Student: A lone arginine sits among the acidic and nonpolar residues of a helical site on our target, a TubC N-terminal docking domain-containing protein from a Bacillota bacterium.

The target is: MVQLNAEDIIRGLKRLKSLAKQDILISSRAPDPELWLKTATARKEKYEALITLVEEHGVQRAYQIALDDYASLVALVPPDSDGSLTYAKGEEQALEIFFKTLGLNGDTLQDARSNRVEVGGA

The starting nanobody is: QVKLQESGGGLVQPGESLTLSCAVSVRDLKINNMGWYRQAPGKQREMVASINYYGFTNYLDSVKGRFTVSRDNTKNTVKLQMNSLKPEDTAIYYCNALIREGSHYYDYWGQGTQVTVSS

A model of the two together, with the target as the first chain:
Amino acid sequence: MVQLNAEDIIRGLKRLKSLAKQDILISSRAPDPELWLKTATARKEKYEALITLVEEHGVQRAYQIALDDYASLVALVPPDSDGSLTYAKGEEQALEIFFKTLGLNGDTLQDARSNRVEVGGA
Amino acid sequence: QVKLQESGGGLVQPGESLTLSCAVSVRDLKINNMGWYRQAPGKQREMVASINYYGFTNYLDSVKGRFTVSRDNTKNTVKLQMNSLKPEDTAIYYCNALIREGSHYYDYWGQGTQVTVSS
């Protein structure tokens, strides 16, 4: 984990949330308004959850949960979305942007993906 | 109204195995993360193993390769297979469930089960 403290991380997440809120407000003017609204809403909501997770459970736990969530989304989101974005794609975008601001590299993300096991209850 | 019920603790000799199990009673809520924490006398509680809804796991470094966490999403159960147990593993083991409601994450804990490894 990088050496950033919780206050810096929350400040960054609040900025990202604000940008997502702006994208929601202007979505009606986008070339595909429904797509923009859905993905921007997903990003805003993911940043809200991350802020709360850091505030209530600490940076290290929040970071690990976010990393596992990202690995889950990349592994499970179908690549054949036929021109439409889903809510999950917005969540993936939010986490990619967040990790990029923390300076995470591809090796860290790949290690998280390798920790998956089969779960019961199909 | 979330209840966690642990089982499987006990006294064993070094090198032996135990399986801890925990059933989580919850209605209409997805359990984001399930797992196991432990606390030895005079120490802070530490995460031992966790598993999210989709099967992504994390382990305390000192237990990697010896302990295996698994979950069943239909039964809402989490298990910890503990192999090659060492005296250093002696602790109270707590089941944990992390449930997201809206933008908040709520921790729920079992009462704990004692694991004692002695020669």
């Amino acid at each position: 984990m990088v050496q950033l403290n919780a206050e810096d991380i929350i400040r960054g997440l609040k900025r990202l949330k604000s940008l997502a809120k702006q994208d929601i407000l202007i979505s009606s003017r986008a070339p595909d308004p429904e797509l923009w609204l859905k993905t921007a809403t997903a990003r805003k909501e993911k940043y809200e959850a991350l802020i709360t997770l850091v505030e209530e459970h600490g940076v290290q736990r929040a970071y690990q949960i976010a990393l596992d969530d990202y690995a889950s989304l990349v592994a499970l989101v179908p690549p054949d979305s036929d021109g439409s974005l889903t809510y999950a794609k917005g969540e993936e975008q939010a986490l990619e942007i967040f990790f990029k601001t923390l300076g995470l590299n591809g090796d860290t993300l790949q290690d998280a993906r390798s920790n998956r096991v089969e779960v019961g209850g199909a | 109204q979330v209840k966690l019920q642990e089982s499987g603790g006990g006294l064993v000799q070094p090198g032996e195995s135990l399986t801890l199990s925990c059933a989580v009673s919850v209605r209409d809520l997805k359990i984001n993360n399930m797992g196991w924490y432990r606390q030895a006398p005079g120490k802070q509680r530490e995460m031992v193993a966790s598993i999210n809804y989709y099967g992504f796991t994390n382990y305390l470094d000192s237990v990697k390769g010896r302990f295996t966490v698994s979950r069943d999403n239909t039964k809402n159960t989490v298990k910890l297979q503990m192999n090659s147990l060492k005296p250093e593993d002696t602790a109270i083991y707590y089941c944990n469930a992390l449930i997201r409601e809206g933008s908040h994450y709520y921790d729920y804990w079992g009462q704990g089960t004692q694991v004692t490894v002695s020669s």

How should I read its replacements?

Tutor: Every structure and every shift in binding here is computed, with no measurement to confirm it. Numbering runs sequentially along each chain, without an antibody scheme.

Student: What does Y54F/D107N do?

Tutor: It ranks lower than the start, which stays the current lead. In CDR2, Y54 rests against the target's S72 and L76, while D107 in CDR3 hydrogen-bonds to target H57 and forms a salt bridge with that arginine, R61. The variant has no reliable placement; losing the charge may matter, but the two replacements aren't separated.

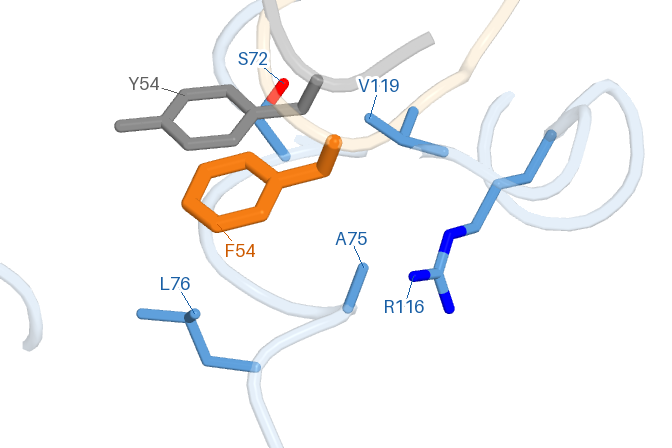
Y54F near target S72, L76 and R116, with the old side chain gray, the new one orange and target residues blue. Each close-up shows one of several predicted models, with close polar atoms joined by dashes; a bond that most other predictions lack is treated as absent in the text.

Student: And D107Q alone?

Tutor: This also underperforms in silico. Its binding geometry is uncertain, but glutamine is longer and neutral, so it presumably cannot replace aspartate's charge pairing with target R61.

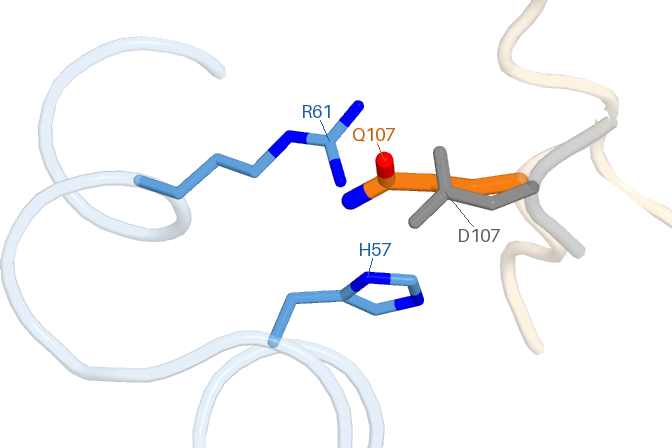
D107Q laid onto the earlier pose, beside target H57 and R61.

Student: What about Y53R in CDR2?

Tutor: It is expected to help and becomes the current lead. Tyrosine only grazes target V119, whereas arginine forms a salt bridge with E91, apparently outweighing repulsion from nearby K46. The nanobody shifts, giving up hydrogen bonds to target R116 and V117 while CDR3 gains packing against target T52, E56 and H57.

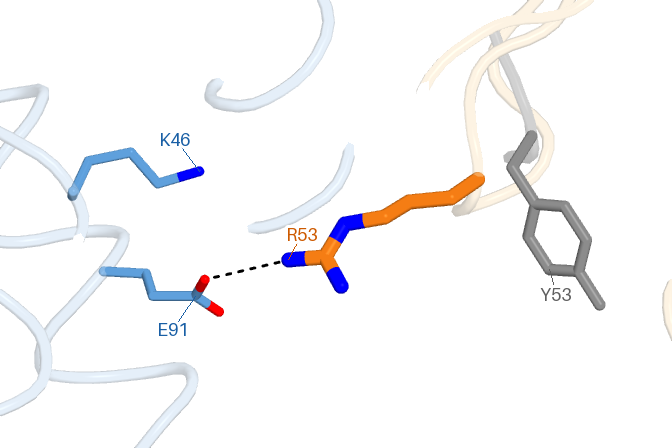
Y53R with target K46 and E91.

Student: With R53 kept, how does Y54R/F56K/S103H fare?

Tutor: It ranks far lower, with no dependable pose. In the lead, Y54 lies against target D69, S72, L73 and L76, and F56 against D68, A71 and N115; S103 in CDR3 hardly participates. Flexible, charged chains probably cover those surfaces less well than rings, even with acids nearby.

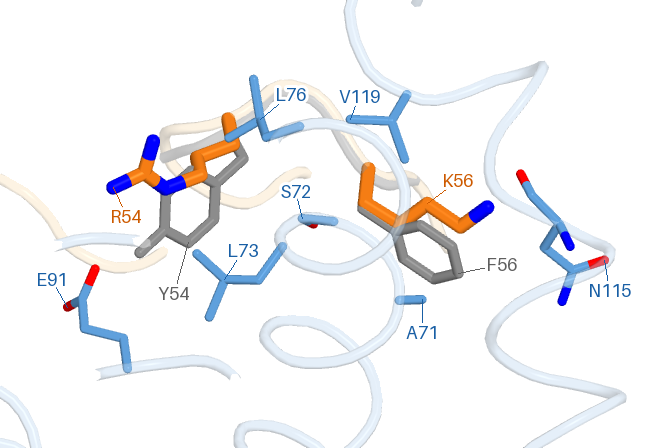
Y54R/F56K laid onto the earlier pose, near target A71, S72, L73 and L76.

Student: And N32D/H104I/D107E?

Tutor: That is expected to hurt badly. N32 in CDR1 only brushes target I65, but H104 in CDR3 hydrogen-bonds to target E56, which isoleucine's side chain cannot do. Glutamate keeps D107's charge but may be too long for target R61. Without a trustworthy structure, the cause stays open.

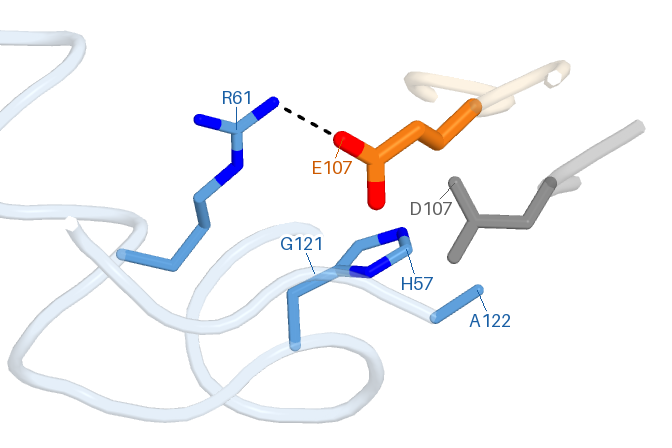
D107E with target H57 and R61.

Student: What happens with F56Y/Y105F?

Tutor: The pair outperforms the lead in silico, and both replacements carry forward. The ring at binder position 56 still meets target D68 and A71, though no longer N115. In CDR3, F105 keeps the packing against target A49, T52 and L53, and its backbone still bonds to E56 and H57. That largely nonpolar patch may prefer a ring without a hydroxyl, but neither replacement can take sole credit.

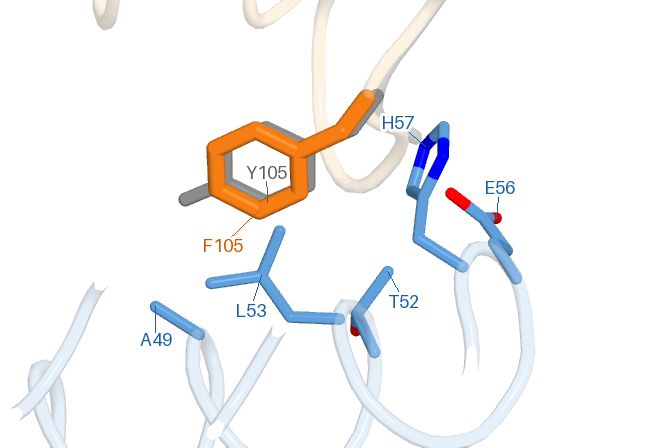
Y105F among target A49, T52, L53, E56 and H57.

Student: How about N52G/F105Y?

Tutor: It ranks much lower. N52 in CDR2 hydrogen-bonds to the target's D68 backbone, D69 and S72, while glycine makes only glancing contact. The pose moves, R53 loses target E91, and the restored Y105 packs against target H57 but not A49. Since an earlier lead tolerates Y105, the missing asparagine is the likelier cause.

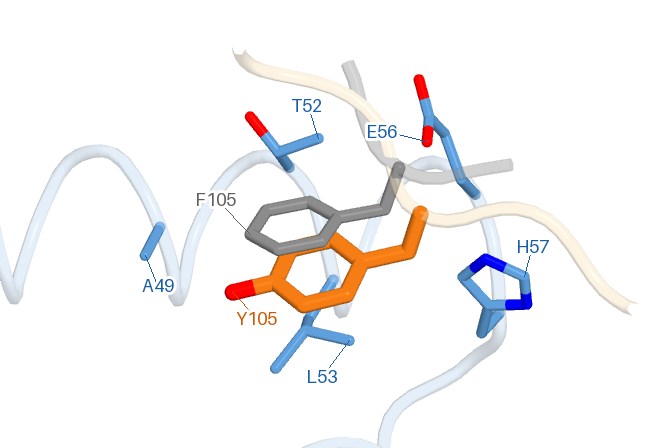
F105Y beside target A49, T52, L53 and H57.

Student: What does L98D/S103N do in CDR3?

Tutor: It underperforms heavily in silico and cannot be placed reliably. L98 leans on target H57 and R61, while S103 is peripheral. An aspartate near arginine sounds attractive, but this spot seems to need leucine's nonpolar bulk.

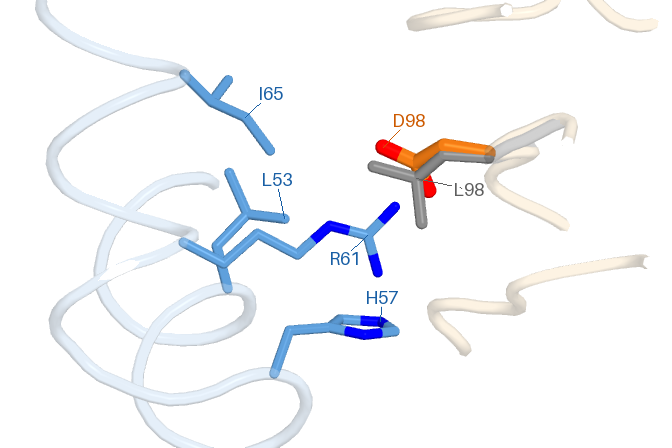
L98D laid onto the earlier pose, near target L53, H57, R61 and I65.

Student: And Y56F/N96D/H104N?

Tutor: This step ranks far below the lead, with its pose unresolved. F56 appears in earlier leads, so suspicion falls on the others. N96 in CDR3 scarcely reaches target R61, so a charge there may go unpaired, and asparagine may be too short to reproduce H104's contact with target E56.

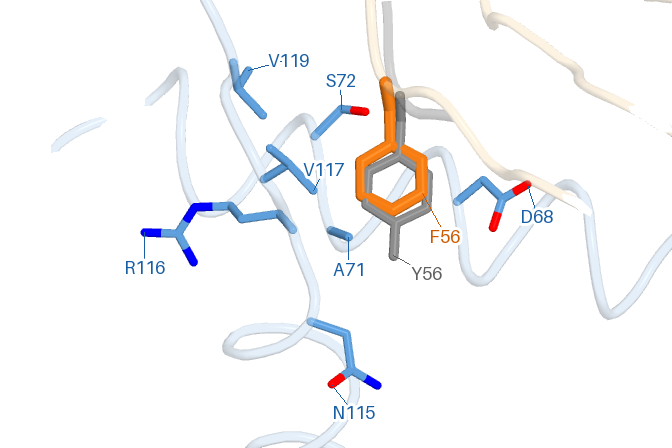
Y56F with target D68, A71, S72 and N115.

Student: What of N33L/R53H/L98Y?

Tutor: It is expected to hurt greatly, and no clear pose emerges. N33 in CDR1 just skims target I65. Histidine, shorter and mostly neutral, is unlikely to keep R53's bridge to target E91, and tyrosine may crowd the place where L98 meets target H57 and R61.

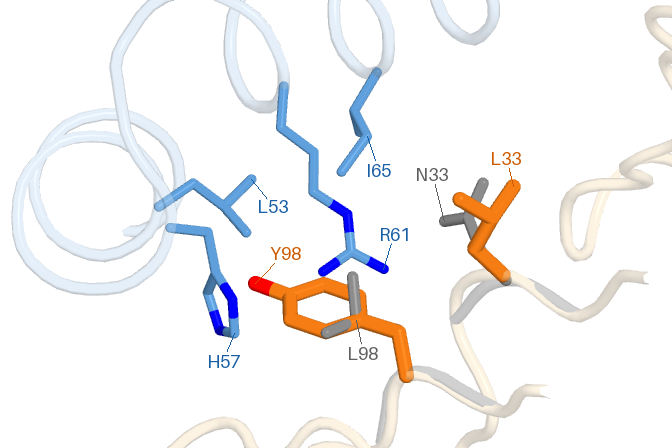
L98Y/N33L laid onto the earlier pose, near target H57, R61 and I65.

Student: How does N32I/Y54F/T57A compare?

Tutor: It ranks higher, and all three join the current lead. F54 keeps its packing against target S72, L73 and L76, but drops tyrosine's contact with D69 and hydrogen bond to E91. Target D69 also trades a hydrogen bond with binder N52 for a salt bridge with R53. I32 still only brushes target I65, and binder position 57 in CDR2 has no steady contact before or after.

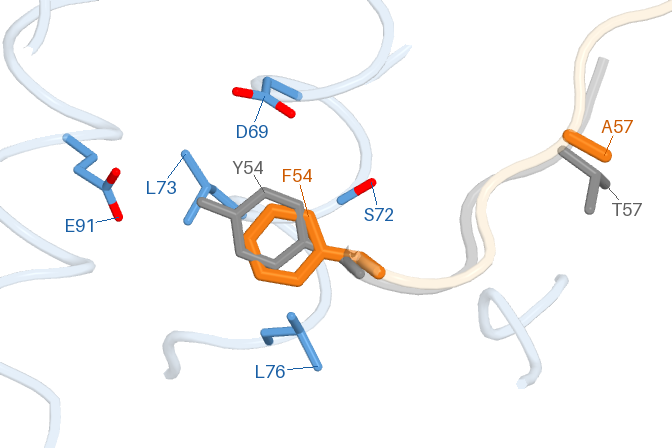
Y54F/T57A with target D69, S72, L73, L76 and E91.

Student: What if F54Y alone restores the hydroxyl?

Tutor: The ranking is essentially unchanged, so the lead keeps F54. Tyrosine retains target S72 and L73, while the L76 contact and R53's bridge to target D69 disappear. Either ring apparently serves. The previous gain may therefore involve N32I or T57A, though their contacts don't explain it.

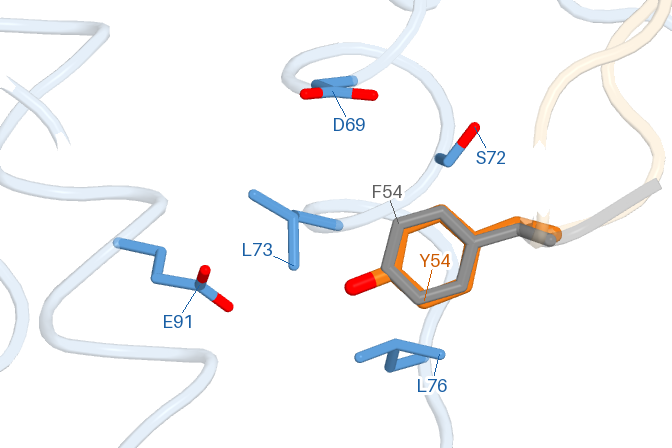
F54Y beside target D69, S72, L73 and L76.

Student: And N52G/Y56G/F105Y?

Tutor: It falls far lower in the ranking. The glycines remove N52's hydrogen bonds and Y56's packing around target D68, although G56 bonds to that residue through its backbone. Y105 again trades packing with target A49 for H57. The nanobody shifts toward target V117 and G120, and R53 loses both salt bridges, suggesting that the missing side chains help hold CDR2 in place.

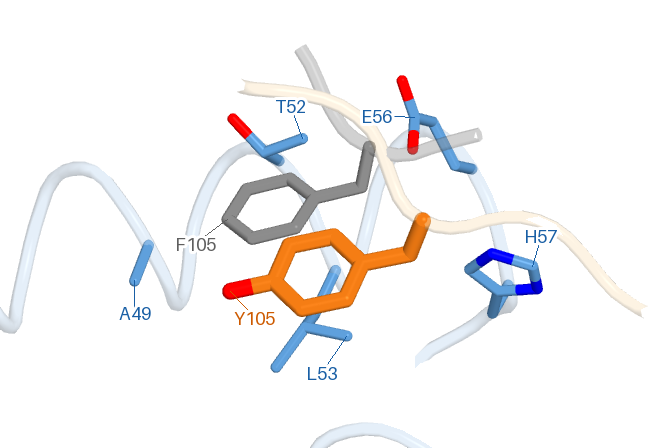
F105Y with target A49, T52, L53, E56 and H57.

Student: What comes of N52H/N58Y/L98N?

Tutor: It underperforms severely in silico, leaving no credible pose. Histidine may not fit N52's bonds to target D68 and S72, and asparagine puts a polar group where L98 packs. N58 in CDR2 lies at the fringe, by target Q64 and D68, so the effect of a ring there is unclear.

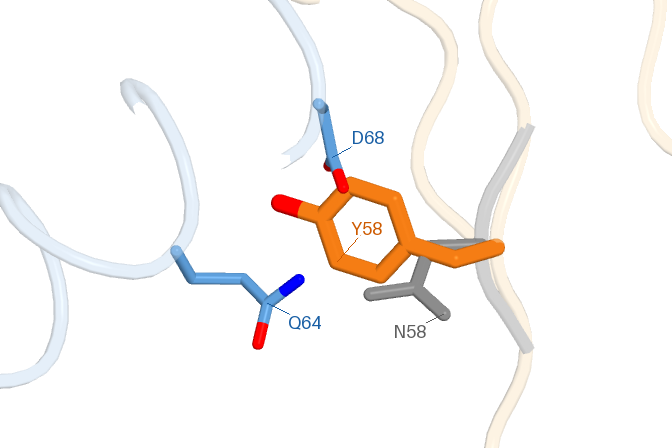
N58Y laid onto the earlier pose, beside target Q64 and D68.

Student: How about N52Y/R53P/H104K?

Tutor: These replacements are expected to hurt substantially. The new contacts are unknown, but tyrosine is bulky for N52's niche, and proline removes the charge facing target D69 and E91 while constraining the loop. Lysine could pair with target E56, yet lacks the ring H104 rests against it.

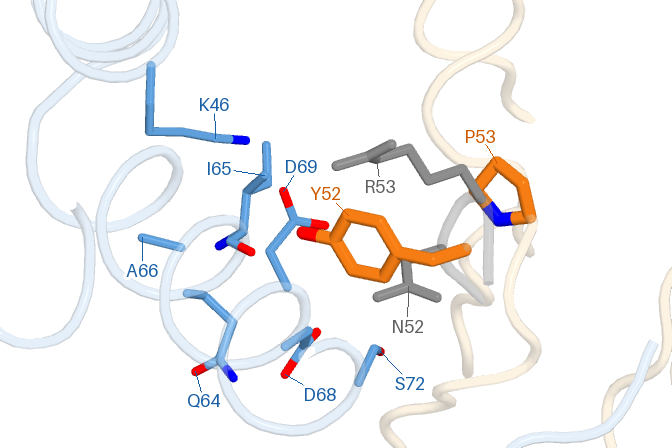
N52Y/R53P laid onto the earlier pose, near target K46, D68, D69 and S72.

Student: And N52Q/Y56K/D107Y?

Tutor: That step ranks much lower, without a reliable placement. Glutamine keeps N52's amide but may overshoot its partners, lysine removes the ring against target D68 and A71, and tyrosine cannot form a salt bridge with target R61. Any of these could contribute.

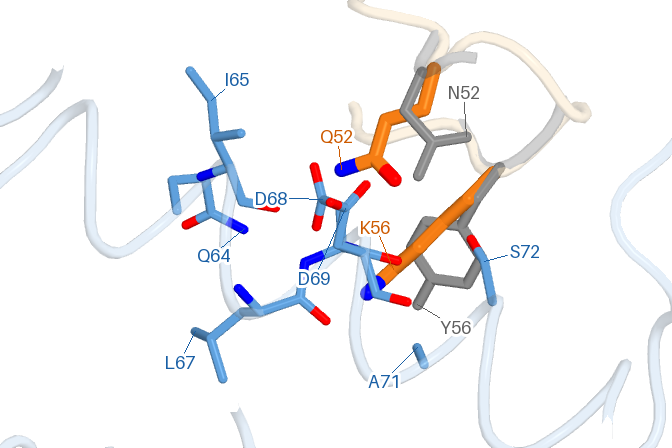
Y56K/N52Q laid onto the earlier pose, near target D68, D69, A71 and S72.

Student: What does G55E/L98G do?

Tutor: It underperforms by a wide margin in silico, and its pose is uncertain. G55 has no lasting target contact, though its flexibility may help CDR2 turn. Removing L98's side chain probably leaves a gap against target H57 and R61.

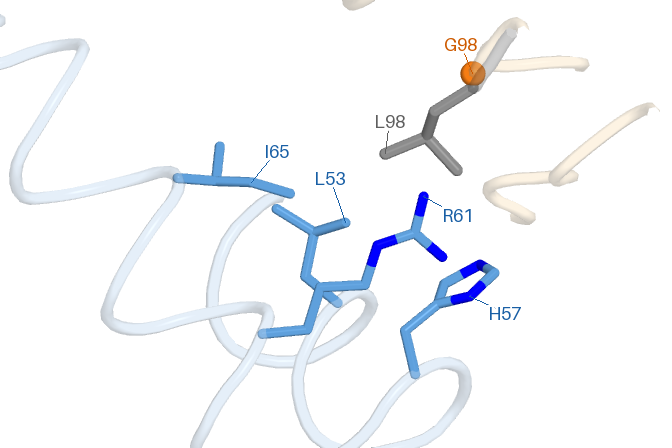
L98G laid onto the earlier pose, near target L53, H57, R61 and I65.

Student: Which design comes out best overall?

Tutor: The one carrying N32I/Y53R/Y54F/F56Y/T57A/Y105F, which ranks far higher than the start and has a confidently predicted interface.

Its sequence is: QVKLQESGGGLVQPGESLTLSCAVSVRDLKIINMGWYRQAPGKQREMVASINRFGYANYLDSVKGRFTVSRDNTKNTVKLQMNSLKPEDTAIYYCNALIREGSHFYDYWGQGTQVTVSS

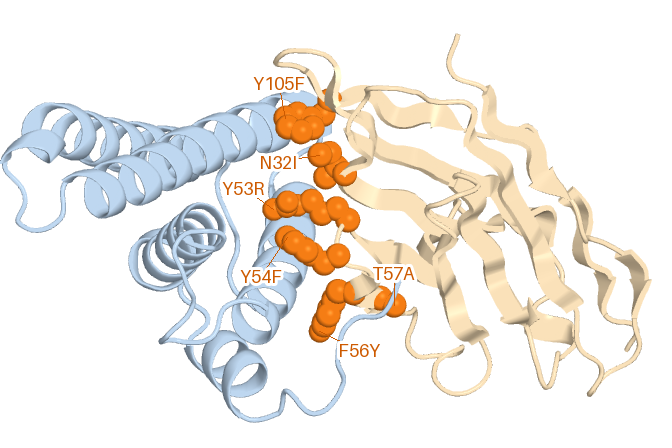
The whole final complex, with the target pale blue, the binder pale orange and side chains that differ from the start as orange spheres.

Student: So what does this target want from a binder?

Tutor: The predictions favor CDR2 and CDR3 lying along its helices, each combining charge pairing with packing. In CDR2, that means arginine at 53 for target E91, a compact asparagine at 52 for target D68 and S72, either phenylalanine or tyrosine at 54 near target L73, and a ring at 56 over target D68 and A71.

In CDR3, they favor leucine at 98 against target H57 and R61, histidine at 104 for target E56, phenylalanine at 105 over target A49, T52 and L53, and aspartate at 107 for target R61. Single replacements support the choices at 53, 54 and 107; the rest are inferred from combinations. The predictions argue against neutralizing the binder's R53 or D107, trading its contact rings for charged chains or glycine, and changing the size or polarity of N52 and L98.